Client: This site mixes greasy side chains and scattered charges with a strand whose backbone offers hydrogen bonds. How does a small protein satisfy them all? The target is an ester cyclase from Sphingobacteriaceae, possibly one domain of it.

Target: MPDLQFKIDFIVASENQVASRLIFHCTPKAEFKGIPVNGRKVLFAEHVFYKLLDDKISEVSLLIDTDAIRAQISQ

Starting 86-residue minibinder: SSLLRALIKYIALNAILRYIERFGPPDRISVEADTPEPEMTIDADPEKPRLEVYIDGGEVELEIEADTAEELIEKIREQLRRWVRR

The two are predicted to dock like this:
Amino acid sequence: MPDLQFKIDFIVASENQVASRLIFHCTPKAEFKGIPVNGRKVLFAEHVFYKLLDDKISEVSLLIDTDAIRAQISQ
Amino acid sequence: SSLLRALIKYIALNAILRYIERFGPPDRISVEADTPEPEMTIDADPEKPRLEVYIDGGEVELEIEADTAEELIEKIREQLRRWVRR
């Protein structure tokens, strides 16, 4: 079984911006912000926003549902 | 559309690199895209690490092959550089 699985849930695009929602199902090897994962499988969302300039990516901004990760690895 | 397919590929590759930054390289990767336009599945296998992108039920658009996870990561970074201004 893959230890990194994710799905691109949806993408919304305009002329010069793209927003995406990703759903991760993964078993991280490293700790997360000082909290050991302990081989747990975690489910969390990541939202990524892109700005485009001349058909190239000029900025990337992201939010990760860290509360979900923390809750799952804290027991 | 060809733009949507390119965006999906970029989004998937970028997500893999950001995961590695947070958690280190994975042993094995599976990616899928479930959008109202094209259906897309991306698979990688760390035993013989390779990233394949399938669109519309299995056509390969991008294949990256490497002997190690570190080599795979560097090849993914090279692909991403083509999309970034500078």
């Amino acid at each position: 079984m893959p230890d990194l699985q994710f799905k691109i849930d949806f993408i919304v695009a305009s002329e010069n911006q793209v927003a995406s929602r990703l759903i991760f199902h993964c078993t991280p090897k490293a700790e997360f912000k000082g909290i050991p994962v302990n081989g747990r499988k975690v489910l969390f969302a990541e939202h990524v926003f892109y700005k485009l300039l001349d058909d190239k990516i000029s900025e990337v901004s992201l939010l990760i549902d860290t509360d979900a990760i923390r809750a799952q690895i804290s027991q | 559309s060809s733009l949507l397919r390119a965006l999906i590929k970029y989004i998937a590759l970028n997500a893999i690199l950001r995961y590695i930054e947070r958690f280190g390289p994975p042993d094995r990767i599976s990616v899928e895209a479930d959008t109202p336009e094209p259906e897309m599945t991306i698979d990688a296998d760390p035993e013989k690490p390779r990233l394949e992108v399938y669109i519309d039920g299995g056509e390969v658009e991008l294949e990256i092959e490497a002997d190690t996870a570190e080599e795979l990561i560097e090849k993914i970074r090279e692909q991403l550089r083509r999309w970034v201004r500078r």

Consultant: It starts with its first helix against target residues such as Phe6, Ile8 and Tyr50, and its first strand paired with the target's from Asp3 to Ile8. Its tail reaches target Ile57. Every structure here is a model, and the effects on binding are computed from those models, not measured.

Client: Each step changes the best binder so far, the parent sequence. What do Arg22→Glu and Arg28→Lys do?

Consultant: Predicted binding is reduced. In the parent, helix residue Arg22 forms a salt bridge with target Glu46 and rests on Ile64, while strand residue Arg28 hydrogen-bonds to target Asp3 and Leu4. The variant has no reliable placement. Glutamate could repel Glu46, but the changes aren't separated.

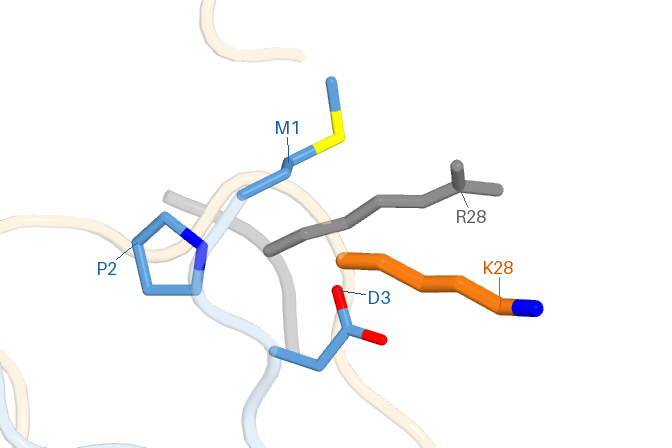
Arg28→Lys near target Met1, Pro2 and Asp3, with the old side chain gray, the new one orange and the target blue. Dashes in these pictures mark polar contacts in a single prediction; the text follows the consensus of the predictions, so the two can differ.

Client: And Arg22→Gly with Arg28→Pro?

Consultant: That is a poorer predicted binder. Gly22 loses the salt bridge, and Pro28 only grazes target Asp3, without the strand's former hydrogen bonds there. Glycine tends to loosen helices and proline has no backbone NH to donate, so either could be responsible.

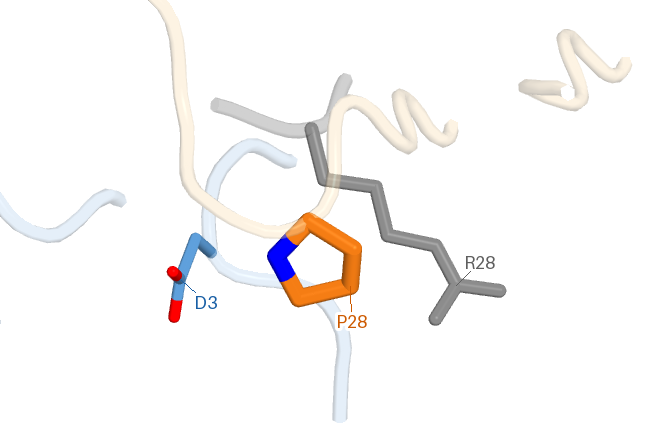
Arg28→Pro beside target Asp3, with the parent laid onto the new pose.

Client: What about Ser30→Leu in the strand and Arg85→Val in the tail?

Consultant: Predicted binding is essentially unchanged. Leu30 adds contact with target Gln5. Val85 trades arginine's contact with target Leu53 and salt bridge to Asp54 for packing against Lys56 and Ser58. Both positions keep their backbone hydrogen bonds, which may matter more than their side chains.

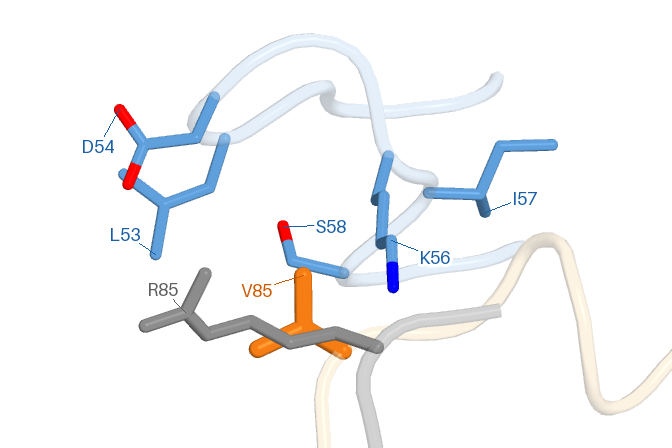
Arg85→Val among target Leu53, Asp54, Lys56, Ile57 and Ser58.

Client: And Ser30→Leu alone?

Consultant: It is computed to be neutral. Like serine, leucine touches target Pro2 and pairs through its backbone with Leu4 and Phe6. Reaching Gln5 brings no evident benefit, so the starting sequence remains the parent.

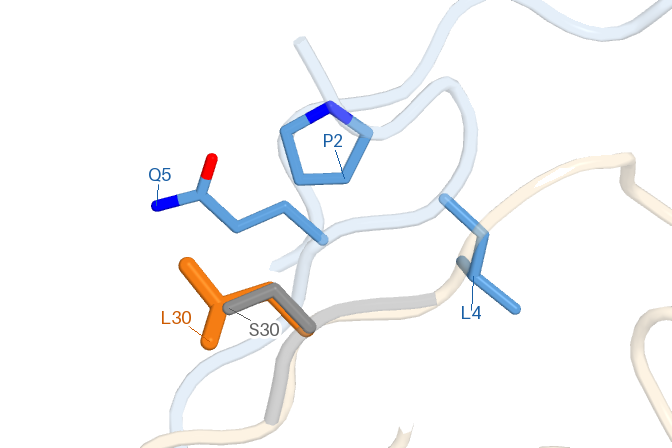
Ser30→Leu beside target Pro2, Leu4 and Gln5.

Client: How do Ala15→Leu and Arg18→Leu fare in the first helix?

Consultant: They are computed to be strongly unfavorable. Ala15 sits against target Phe6 and Arg18 against Leu62 in the parent, but the variant finds no dependable binding position. Leucine may be too bulky where alanine fits, though the pair leaves that unproven.

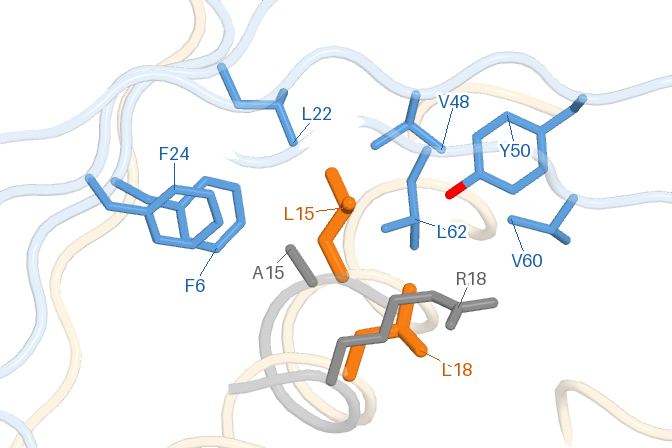
Ala15→Leu and Arg18→Leu near target Phe6, Leu22, Phe24, Tyr50 and Leu62.

Client: What about Pro25→Ile and Pro46→Leu, both in loops?

Consultant: Predicted binding is greatly improved, and this becomes the parent sequence. Position 25 only brushes target Lys29 before and after, and position 46 has no lasting target contact. Elsewhere, binder Phe23 gains a backbone hydrogen bond to target Lys29 and contact with Phe44, while binder Leu7, Arg18 and Glu32 lose some packing. Replacing proline may let the binder settle differently, but direct contacts don't explain the gain.

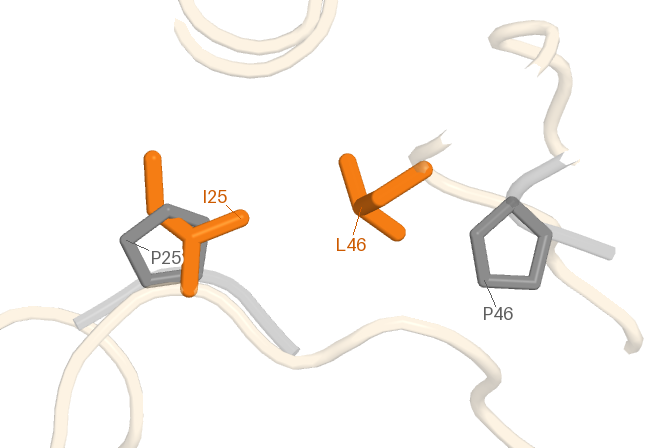
Pro25→Ile and Pro46→Leu, with no target residue close enough to draw.

Client: From that parent, what do Ala15→Val and Ala33→Leu do?

Consultant: They give a poorer predicted binder. Val15 reaches target Leu22 and Phe24 as well as Phe6, and loop residue Leu33 stays on target Ile8. However, binder Tyr10 comes away from target Tyr50 and Ile57. Extra bulk at 15 might displace the helix, which would also fit the leucine result, though neither change is tested alone.

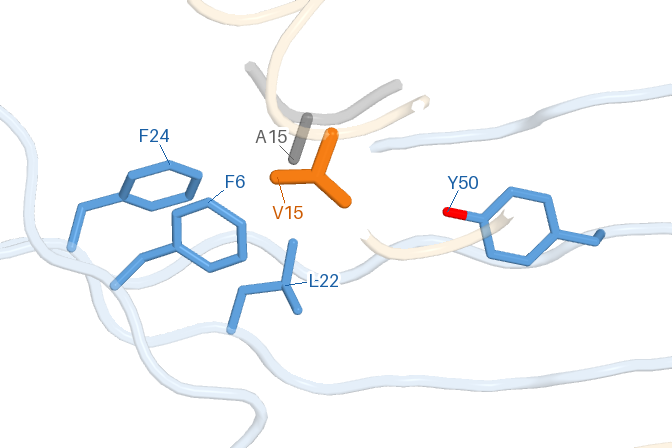
Ala15→Val near target Phe6, Leu22, Phe24 and Tyr50.

Client: And Ala33→Tyr with Asp34→Gln?

Consultant: Predicted binding stays about the same. Tyr33 extends alanine's contact with target Ile8 to Ile11, while neither residue at 34 holds a steady contact here. This loop apparently has room for a ring without profiting from it.

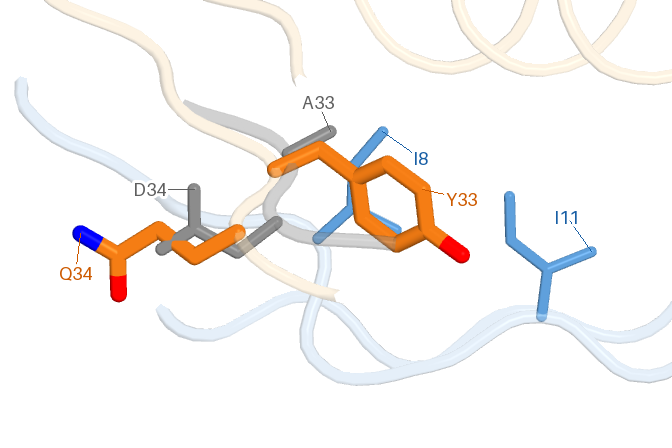
Ala33→Tyr and Asp34→Gln with target Ile8 and Ile11.

Client: What happens with Glu32→Val in the strand?

Consultant: The change is computed to be roughly neutral. Valine keeps glutamate's backbone hydrogen bonds to target Phe6 and Ile8. Those bonds need no particular side chain, which probably makes the charge dispensable.

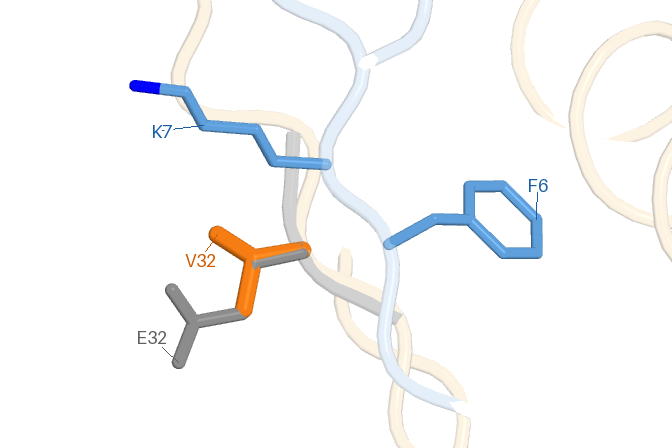
Glu32→Val beside target Phe6 and Lys7.

Client: And Ile16→Leu with Arg18→Ile?

Consultant: Neither a better nor a poorer predicted binder results. Leu16 replaces isoleucine against target Phe6. In this parent, Arg18 forms a salt bridge with target Glu46 and touches Val48, whereas Ile18 lies against Leu62. Hydrophobic contact may compensate for the lost charge pair.

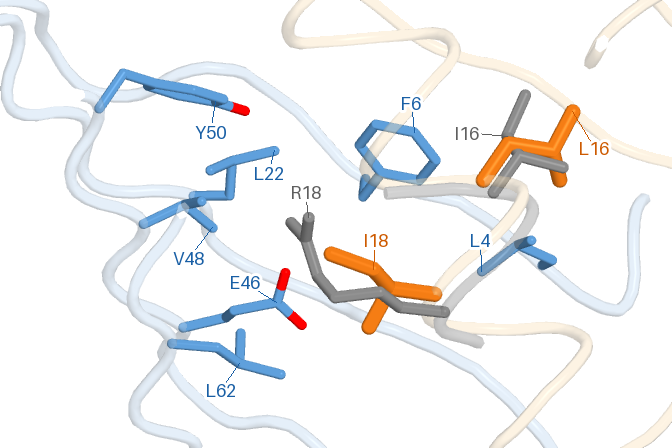
Arg18→Ile and Ile16→Leu near target Phe6, Glu46, Val48 and Leu62.

Client: How about Phe23→Tyr and Ser30→Tyr?

Consultant: Predicted binding is little changed. At the helix's end, Tyr23 keeps contact with target Pro28 and Phe32 and backbone bonds to Lys29 and Ala30, but loses Phe44 and Ile69. The hydroxyl may suit those greasy neighbors less well. Tyr30 keeps the strand pairing and adds target Gln5, as leucine does.

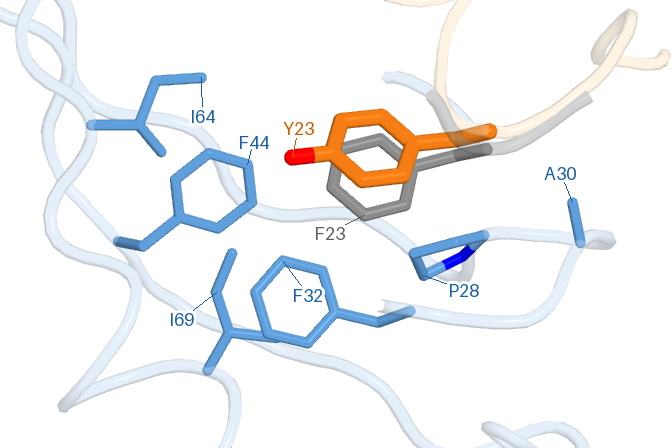
Phe23→Tyr among target Pro28, Ala30, Phe32, Phe44, Ile64 and Ile69.

Client: What of Tyr10→Lys and Ile25→Phe?

Consultant: Together they are computed to be about neutral. Lys10 gives up the helix's aromatic contact with target Tyr50 and Ile57, and Phe25 skims Lys29 as isoleucine does. Binder Arg18 gains a hydrogen bond to target Tyr50, perhaps offsetting the loss.

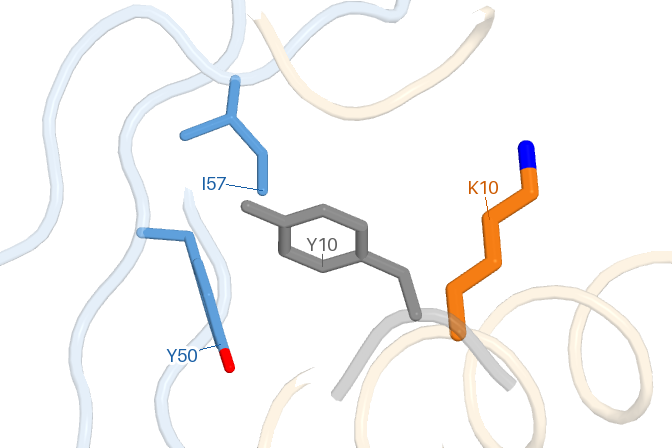
Tyr10→Lys near target Tyr50 and Ile57.

Client: And Tyr10→Thr with Arg22→Tyr?

Consultant: Predicted binding holds roughly level. Thr10 leaves target Tyr50 and scarcely reaches Ile57, again suggesting that the ring is optional. Arg22 rests on target Ile64 in this parent, and Tyr22 covers Phe32 and Leu62 too. A large side chain able to pack there may serve without a positive charge.

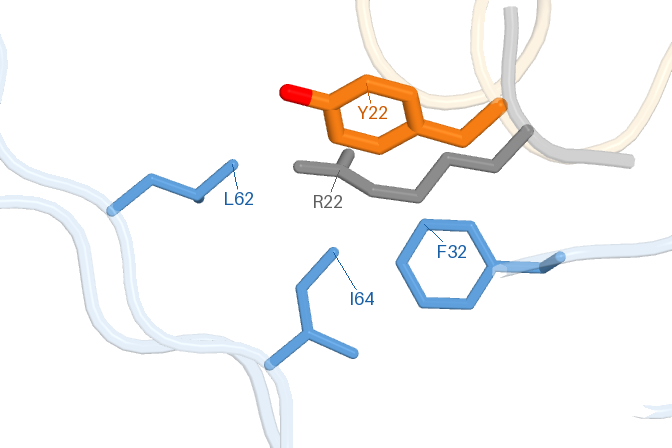
Arg22→Tyr beside target Phe32, Leu62 and Ile64.

Client: What do Leu3→Ile and Ile25→Leu do?

Consultant: They leave predicted binding much as it is. Position 3, early in the helix, has no consistent target contact either way, and position 25 still only grazes target Lys29. Such similar side chains offer the target little that is new.

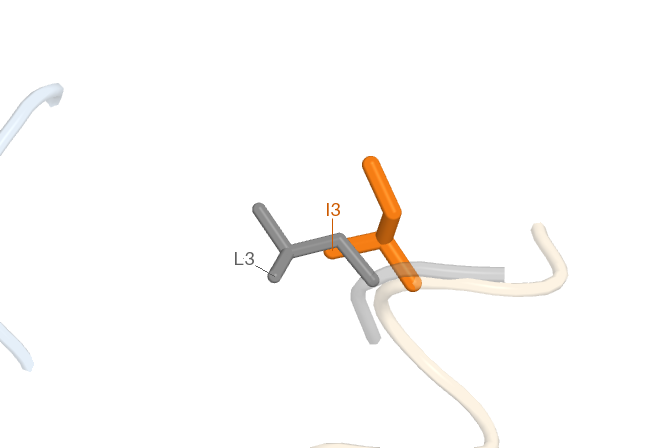
Leu3→Ile, with no target residue close enough to draw.

Client: And Ile25→Pro with Asp27→Ser?

Consultant: The pair is computed to make little difference. Pro25 has no steady target contact, and binder Phe23 loses its backbone bond to target Lys29. In the loop, Ser27 keeps the hydrogen bond to target Asp3, shedding both an attraction to Lys29 and a repulsion from Asp3, which may cancel. Tolerance of proline's return hints that binder Leu46 matters more to the earlier gain, though the accompanying change leaves doubt.

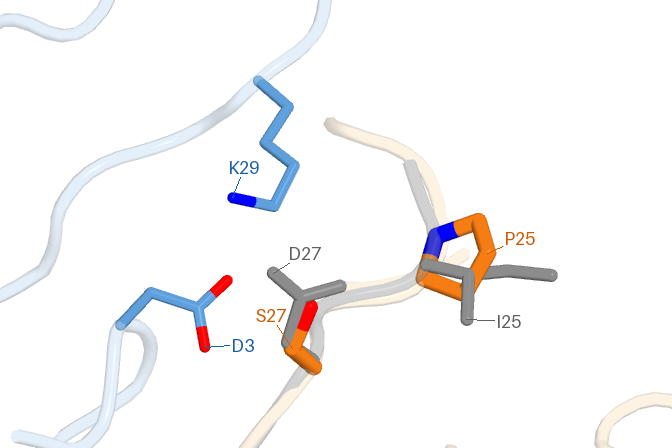
Asp27→Ser and Ile25→Pro near target Asp3 and Lys29.

Client: What about Ala12→Glu in the first helix?

Consultant: This is a better predicted binder and becomes the parent sequence. Alanine touches target Phe6, while glutamate lies against Ile8, presumably through its methylene groups, with no salt bridge. Binder Arg22 gains target Phe32, Phe23 gains Ile64, and Asp34 gains Lys7. Some contacts go, including binder Glu32's backbone bond to target Ile8. The benefit belongs to this change, possibly through a shift in fit, but the contacts don't settle why.

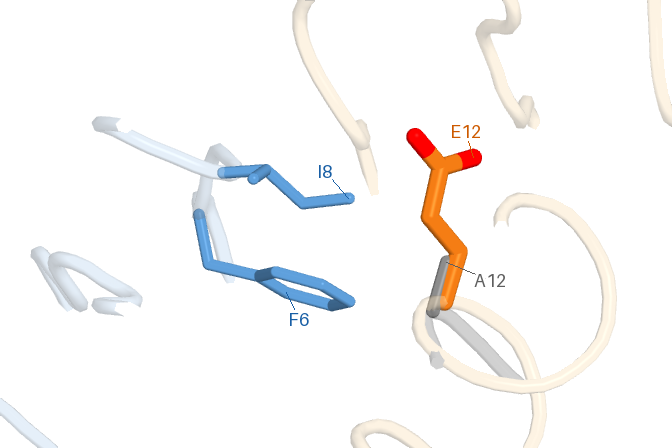
Ala12→Glu beside target Phe6 and Ile8.

Client: And Leu3→Arg with Tyr10→Phe?

Consultant: Predicted binding is effectively unchanged. Where leucine just brushes target Asp55, Arg3 forms a salt bridge with it and hydrogen-bonds to the backbone of target Ser14 and Glu15. Such peripheral bonds may gain little over bonds to water. Phe10 keeps contact with target Tyr50 and Ile57 without the hydroxyl. Neither change is kept.

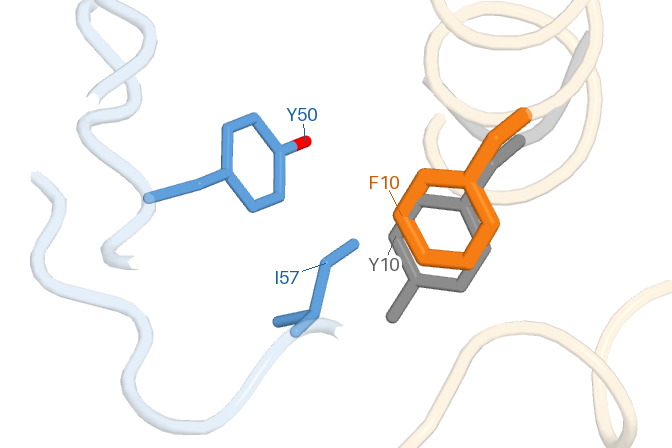
Tyr10→Phe against target Tyr50 and Ile57.

Client: Which design comes out best overall?

Consultant: The one carrying Ala12→Glu, Pro25→Ile and Pro46→Leu. It is a far better predicted binder than the start, with a confidently modelled interface.

Its sequence: SSLLRALIKYIELNAILRYIERFGIPDRISVEADTPEPEMTIDADLEKPRLEVYIDGGEVELEIEADTAEELIEKIREQLRRWVRR

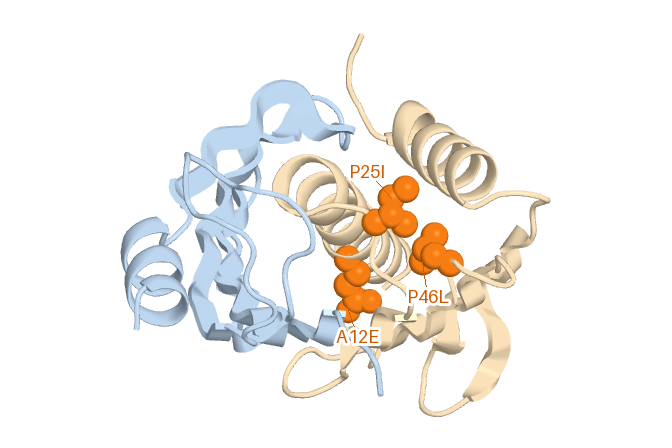
The whole final complex, with the target pale blue, the binder pale orange and side chains that differ from the start as orange spheres.

Client: So what does this target want from a binder?

Consultant: The predictions favor a hydrophobic helix face beside a paired strand. Binder Ile11 covers target Ile8 and Tyr50, while Ala15 and Ile16 meet Phe6. Binder Tyr19 rests on target Leu4, Phe24 and Cys26, and Phe23 sits among Pro28, Phe32, Phe44, Ile64 and Ile69. Ile11 and Tyr19 are never varied, so their importance is inferred from contacts.

Binder positions 28, 30 and 32 supply backbone bonds to the target's strand, and the tail does likewise at target Lys56 and Ile57. Side chains at 10, 30, 32 and 85 appear flexible. The models favor a small residue at 15, glutamate over alanine at 12, and the loop pair Ile25 and Leu46. Arginines at 18 and 22 complement target Glu46, though isoleucine and tyrosine, respectively, are tolerated.

The likely things to avoid, each inferred from paired changes, are bulk at 15, glutamate or glycine at 22, and proline at 28. Extra contacts alone are no guarantee of improved predicted binding.